Biochemist: How does a helical minibinder hold on to an exposed sheet where aromatic, polar and charged side chains lie side by side? That is the problem posed by this site on RusA, a prophage-encoded Holliday junction resolvase from Deinococcus.

The target sequence is: MLSLWIPGEALSLNNAYFNRRGGGRTLTPEGRAFKAHVKHLVLQERPALPARGRLALTLQFHGHWETKAGEPRRRDLSNAVKLLEDALFDALGMDDCRVRALSVTATQSDTPGMFVRLETI

The starting binder is: SELVERVKTMNLQQAKQQAGDLIFDVVSKKIEPDEGIAVGEALLKRLRSFPDSPLVRMLLTVANVSIARAKRQQ

Co-folded model of the target and the binder:
């Protein structure tokens, strides 16, 4: 099982890459820093997960998800999920197609961070 | 509460599991705010009894975030 708190604000996929002329995409400096940050924490945790089988992934995005008036901010949660999932499975050296259950929440918090749990089904 | 009492004798792996369950239950509103605060405080006390480590520091953060979130729900 992996259980991890990643300090900092979520990064959107749209801010992590830019398109190259001639096709493909390139990591922005922010995207590179985010993936390195996630990788460092995953490797420090030393997770023990099986090489095969189904996985359940839980993601909570803590931070500035609401306006001062308490309304949802215009932040794309799905793009934050895509980037965090990409960074996680890249760091683990694992295929994300193994994810068969996904739970995602964005919540207002004064302590920005991402809670990640990955476990066998 | 029964859960608060159980936390007092958890080993580090049990405390890790409980911290993850707590932040999930608090965020999902599956635990009463007062109970979430009580469990979170018990976790902080229990975690401080372990040798300092990156894992213990991470779990202290999770417990503190859980308490802060539960207080907002009151």
């Amino acid at each position: 099982m992996l259980s991890l708190w990643i300090p900092g604000e979520a990064l959107s996929l749209n801010n992590a890459y830019f398109n190259r002329r001639g096709g493909g995409r390139t990591l922005t400096p922010e995207g590179r820093a985010f993936k390195a940050h996630v990788k460092h924490l995953v490797l420090q945790e030393r997770p023990a997960l099986p090489a095969r089988g189904r996985l359940a992934l839980t993601l909570q995005f803590h931070g500035h998800w609401e306006t001062k008036a308490g309304e949802p901010r215009r932040r794309d949660l799905s793009n934050a999920v895509k980037l965090l999932e990409d960074a996680l499975f890249d760091a683990l050296g694992m295929d994300d197609c193994r994810v068969r259950a996904l739970s995602v929440t964005a919540t207002q918090s004064d302590t920005p961070g991402m809670f990640v749990r990955l476990e066998t089904i | 509460s029964e859960l608060v009492e159980r936390v007092k004798t958890m080993n580090l792996q049990q405390a890790k599991q409980q911290a993850g369950d707590l932040i999930f239950d608090v965020v999902s509103k599956k635990i009463e705010p007062d109970e979430g605060i009580a469990v979170g405080e018990a976790l902080l006390k229990r975690l401080r009894s372990f040798p300092d480590s990156p894992l213990v520091r991470m779990l202290l953060t999770v417990a503190n975030v859980s308490i802060a979130r539960a207080k907002r729900q009151q």

Structural biologist: The binder lays its second and fourth helices across the target's strands. Every structure and outcome here comes from prediction, and none is measured. Each mutant is made from the best design so far, the template, and compared with it.

Biochemist: What does I23V do in helix 2?

Structural biologist: Computed binding goes down sharply, and the template stays. The binder's Ile23 rests against three target rings, Trp5, His62 and Phe115. Valine is only one carbon smaller, yet the mutant cannot be placed reliably on the target. That carbon may be needed to fill the space between the rings.

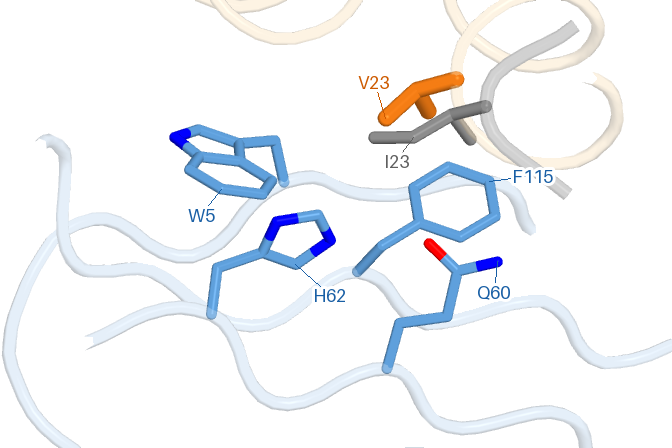
The I23V edit, with the old side chain in gray, the new one in orange, and target residues Trp5, Gln60, His62 and Phe115 in blue. Each close-up shows one of several predicted models, with close polar atoms joined by dashes; the text follows the consensus of the predictions, so the two can differ.

Biochemist: And G20A, a turn earlier?

Structural biologist: It ranks about level with the template and is not kept. The binder's Gly20 only grazes the target's Phe115 and Arg117. Alanine sets a methyl group against that phenylalanine, apparently too small an addition to matter.

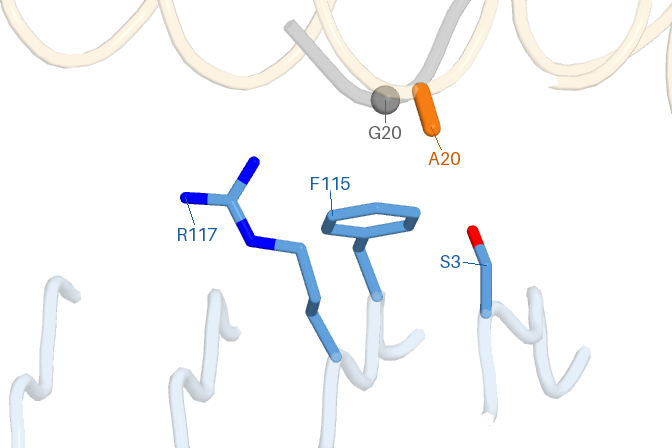
G20A beside the target's Ser3, Phe115 and Arg117.

Biochemist: What about R69K in helix 4?

Structural biologist: This mutant is predicted to bind more tightly and becomes the template. Arginine hydrogen bonds to the target's Thr107. Lysine keeps that bond, lies against the same threonine, and bonds to the backbone of the target's Gln108. Its slimmer tip may fit this strand more easily. Elsewhere, the binder's Lys16, Gln17 and Val27 gain contact with the target's Ser3, Met1 and Thr107, respectively, so the benefit may be spread out.

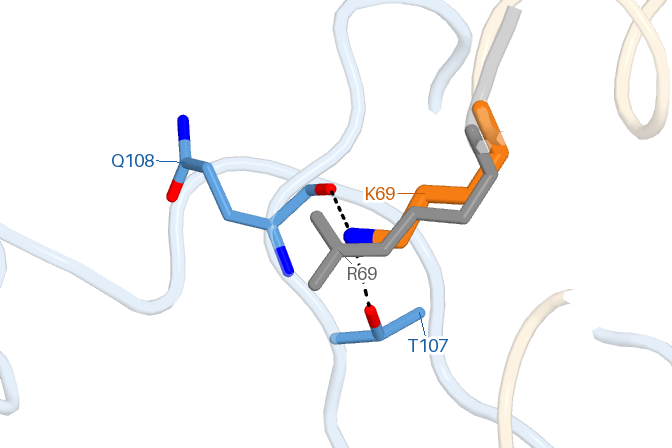
R69K with the target's Thr107 and Gln108.

Biochemist: What happens with K69I at the same position?

Structural biologist: Computed binding hardly moves, so lysine stays. Isoleucine cannot make either side-chain hydrogen bond and merely brushes the target's His62 and Thr107. The binder's Lys16 and Val27 also lose their new contacts. These losses don't explain the level result, and they caution against giving lysine's bonds too much credit.

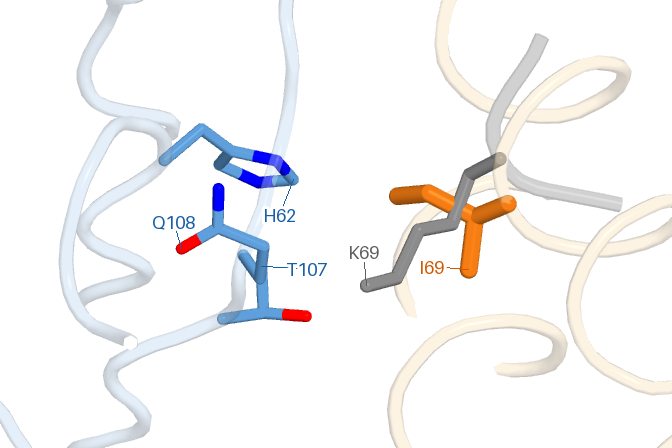
K69I near the target's His62, Thr107 and Gln108.

Biochemist: How does I23S fare?

Structural biologist: It ranks far lower and is dropped. Serine hydrogen bonds to the target's Gln60 but gives up isoleucine's packing with the target's Trp5, His62 and Phe115. A small polar group seems a poor exchange for hydrocarbon covering those rings.

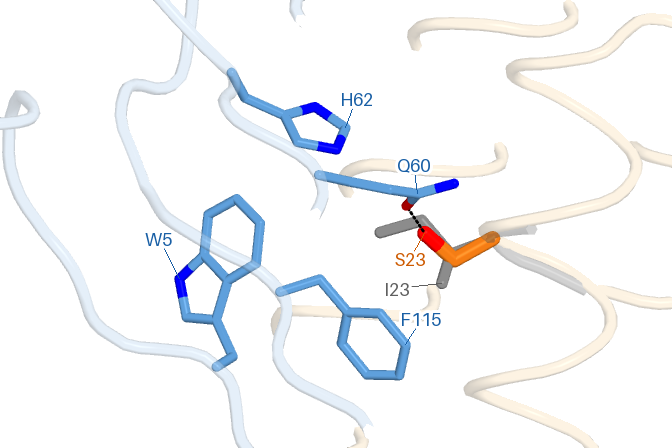
I23S among the target's Trp5, Gln60, His62 and Phe115.

Biochemist: And S28Q, farther along helix 2?

Structural biologist: The modelled interface improves, and the edit joins R69K in the template. Serine has no consistent partner on the target, whereas glutamine hydrogen bonds to the target's Thr105. The longer side chain probably carries its amide to a polar surface that serine cannot reach.

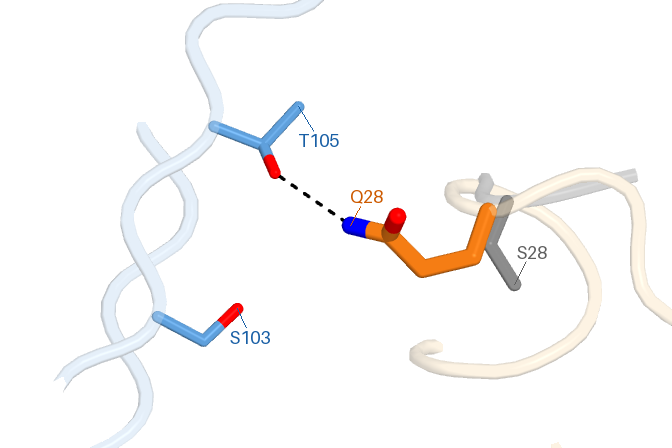
S28Q with the target's Ser103 and Thr105.

Biochemist: What comes of G20Y?

Structural biologist: It is expected to enhance affinity and is carried forward. Where glycine only skims the surface, tyrosine lies against the target's Ser3, Leu4 and Phe115. The binder's Phe24 gains packing with the target's Phe115 and Arg117, and the binder's Val65 with the target's His62. Some contacts go, including the bond from the binder's Gln28 to the target's Thr105. Since alanine makes little difference here, I infer that it takes a larger side chain to span the gap.

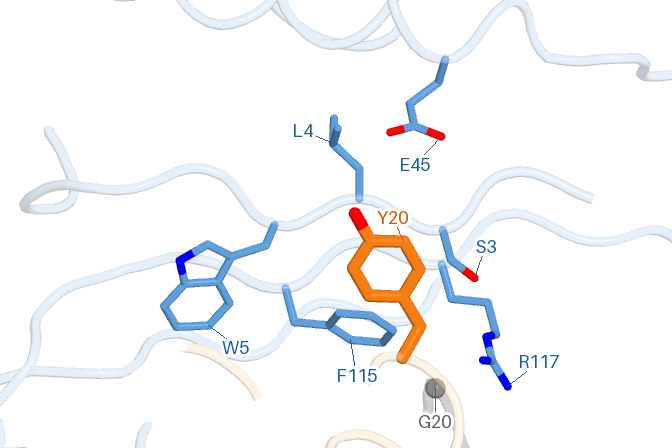
G20Y with the target's Ser3, Leu4, Trp5, Glu45, Phe115 and Arg117.

Biochemist: What does V65Y do in helix 4?

Structural biologist: The modelled interface deteriorates badly, so valine stays. Valine nestles against the target's Trp5, His62 and Thr111, while the tyrosine mutant has no dependable bound arrangement. This space is probably already filled, leaving no room for a ring.

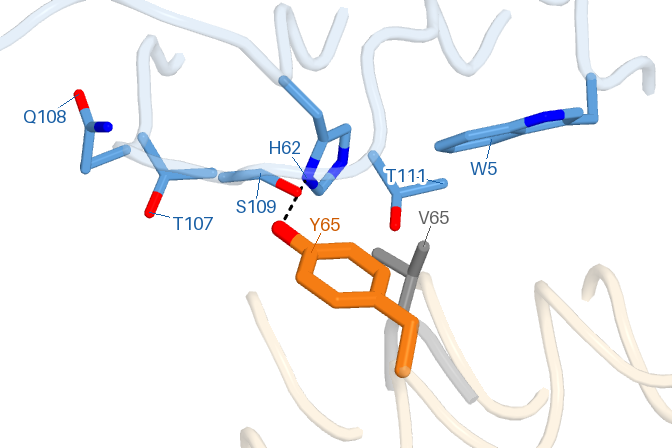
V65Y with target residues including Trp5, His62 and Thr111.

Biochemist: And V27T in helix 2?

Structural biologist: Predicted affinity is essentially unchanged, and so is the template. Valine sits against the target's Gln60 and Thr105. Threonine, similar in shape, keeps both contacts, touches the target's His62 and hydrogen bonds to that same Gln60. The binder's Lys69 gains contacts too, but the backbone of the binder's Ile23 loses a bond it makes to that glutamine in the template. The trade may simply be even.

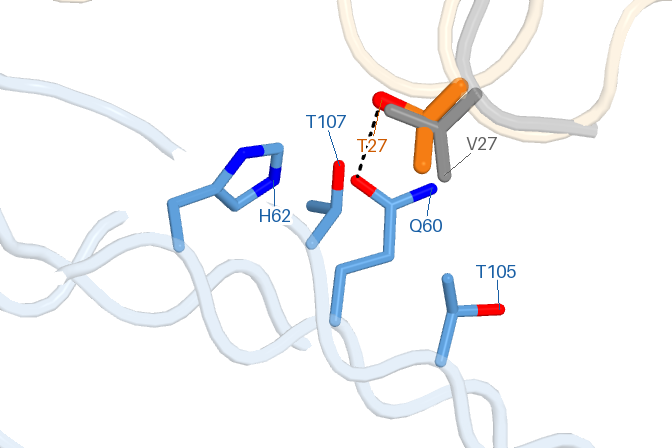
V27T beside the target's Gln60, His62, Thr105 and Thr107.

Biochemist: How about M58Y in helix 4?

Structural biologist: It ranks about the same and is not adopted. Methionine leans on the target's Trp5. Tyrosine does too, while bonding to that residue's backbone and reaching the target's Pro7. The binder's Tyr20 also picks up packing and a hydrogen bond with the target's Glu45. Why these additions bring no gain is unclear, though exposed hydrogen bonds often just replace bonds to water.

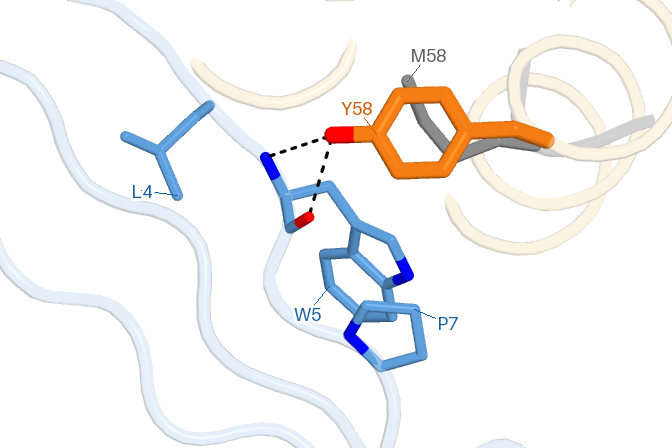
M58Y with the target's Leu4, Trp5 and Pro7.

Biochemist: And M58L?

Structural biologist: Computed binding holds steady, and methionine remains. Leucine preserves the contact with the target's Trp5 and adds one with its Pro7. With three different side chains faring alike, covering the tryptophan seems to require no exact shape here.

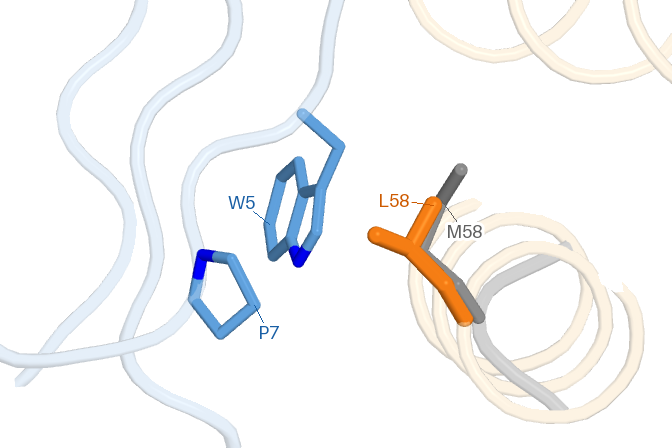
M58L next to the target's Trp5 and Pro7.

Biochemist: What is the effect of K16D in helix 2?

Structural biologist: The mutant is predicted to bind far more weakly and is set aside. Lysine forms a salt bridge with Glu45, on a target helix. With aspartate, no trustworthy complex emerges. The likely reason is that the edit removes an attraction and puts a negative charge near another.

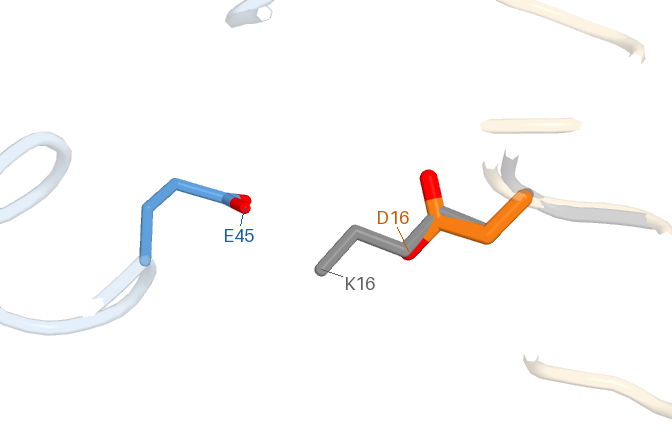
K16D, laid onto the template's pose, with the target's Glu45.

Biochemist: What about R72K, near the end of helix 4?

Structural biologist: The ranking barely shifts, and arginine is retained. Arginine makes a salt bridge with the target's Glu66 and lies along its Gln108, while lysine only brushes the glutamine. This bridge appears to contribute little, perhaps because it is exposed to water at the interface's edge.

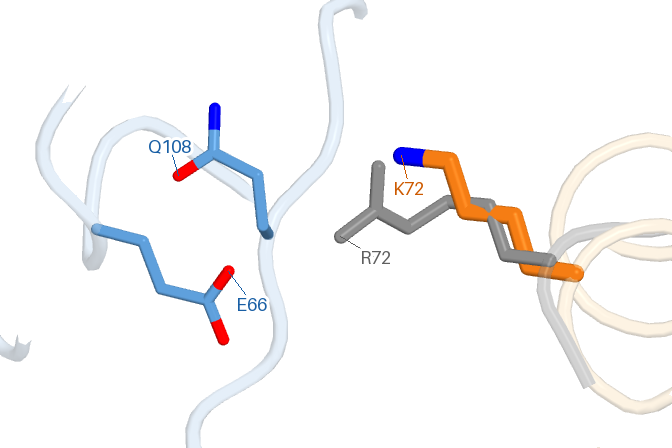
R72K with the target's Glu66 and Gln108.

Biochemist: And D21W in helix 2?

Structural biologist: It is expected to reduce affinity greatly, so aspartate stays. Aspartate pairs with the positive charge of the target's Arg117. Tryptophan can rest against that arginine but cannot balance its charge. The binder also loses the bond from its Ile23 backbone to the target's Gln60 and the bridge from its Arg72 to the target's Glu66, suggesting a wider disturbance.

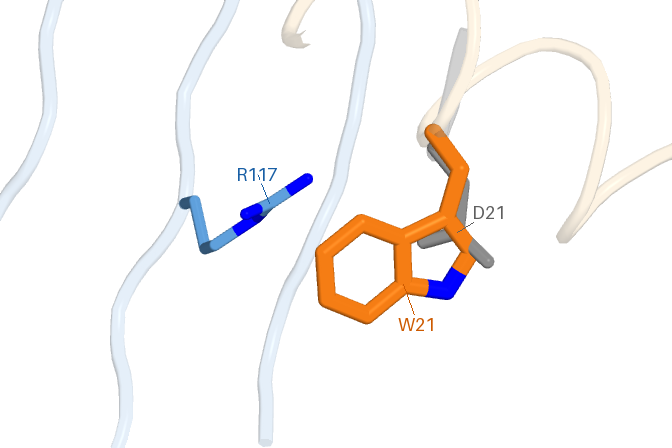
D21W beside the target's Arg117.

Biochemist: How does I23P turn out?

Structural biologist: Computed binding goes down steeply, and the edit is discarded. Proline keeps the backbone bond to the target's Gln60 and contact with its Phe115, but loses its Trp5 and His62. Packing around that phenylalanine rearranges, with the binder's Val62 and Val65 gaining contact and its Tyr20 losing it. Proline also lacks a backbone amide hydrogen, so it may distort helix 2.

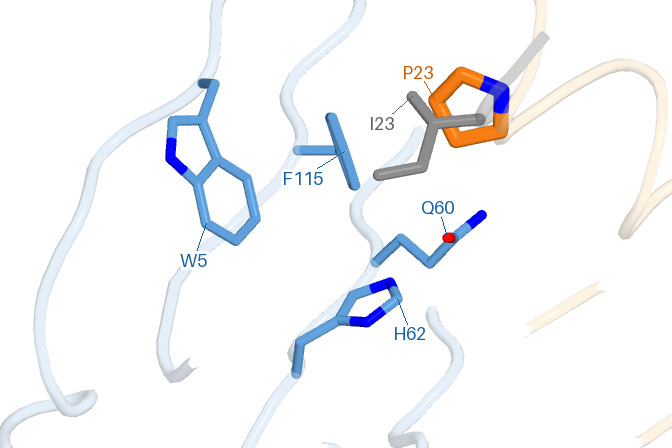
I23P with the target's Trp5, Gln60, His62 and Phe115.

Biochemist: And I23W?

Structural biologist: It ranks far lower, leaving the template as it is. Isoleucine's fit against the target's Trp5, His62 and Phe115 gives way to a binder with no credible placement. Tryptophan is probably too large. Taken with valine, serine and proline, it suggests that this position depends on shape as well as hydrophobicity.

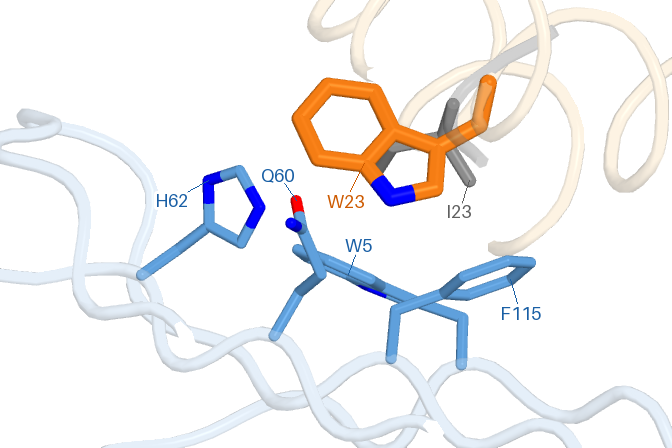
I23W among the target's Trp5, Gln60, His62 and Phe115.

Biochemist: Which design comes out best overall?

Structural biologist: The one carrying R69K, S28Q and G20Y. It ranks far higher than the start, and its interface is predicted with confidence. In it, the binder's Gln28 hydrogen bonds to the target's Ser103, and the binder's Lys69 to the target's Thr107.

Its sequence is: SELVERVKTMNLQQAKQQAYDLIFDVVQKKIEPDEGIAVGEALLKRLRSFPDSPLVRMLLTVANVSIAKAKRQQ

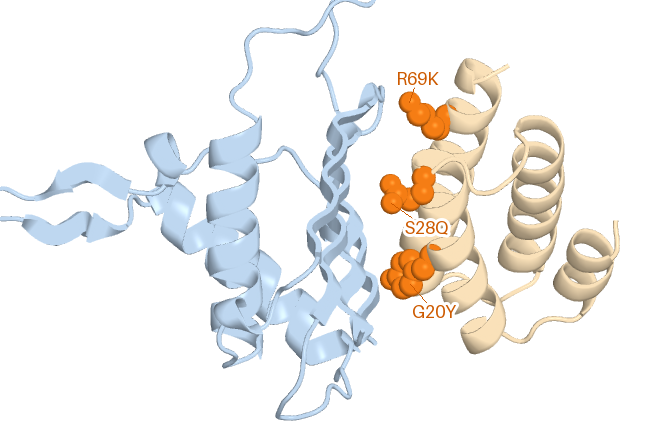
The whole final complex, with the target in pale blue, the binder in pale orange, and side chains that differ from the start as orange spheres.

Biochemist: So what does this target want from a binder?

Structural biologist: The predictions favor a closely fitted hydrophobic centre over the target's Trp5, His62 and Phe115. On the binder, that means isoleucine at 23 and a compact valine at 65, flanked by Phe24 and Val62, with a large side chain such as tyrosine at 20. Around this centre they favor complementary charges, with the binder's Lys16 facing the target's Glu45 and the binder's Asp21 facing the target's Arg117. Glutamine at binder position 28 and lysine at 69 suit the polar strand, though isoleucine does about as well at 69. Binder positions 27, 58 and 72 tolerate the edits tried, and added contacts there bring no clear predicted gain. The predictions argue against reshaping the binder's Ile23, putting a bulky ring in place of its Val65, or giving up the matched charges at its positions 16 and 21.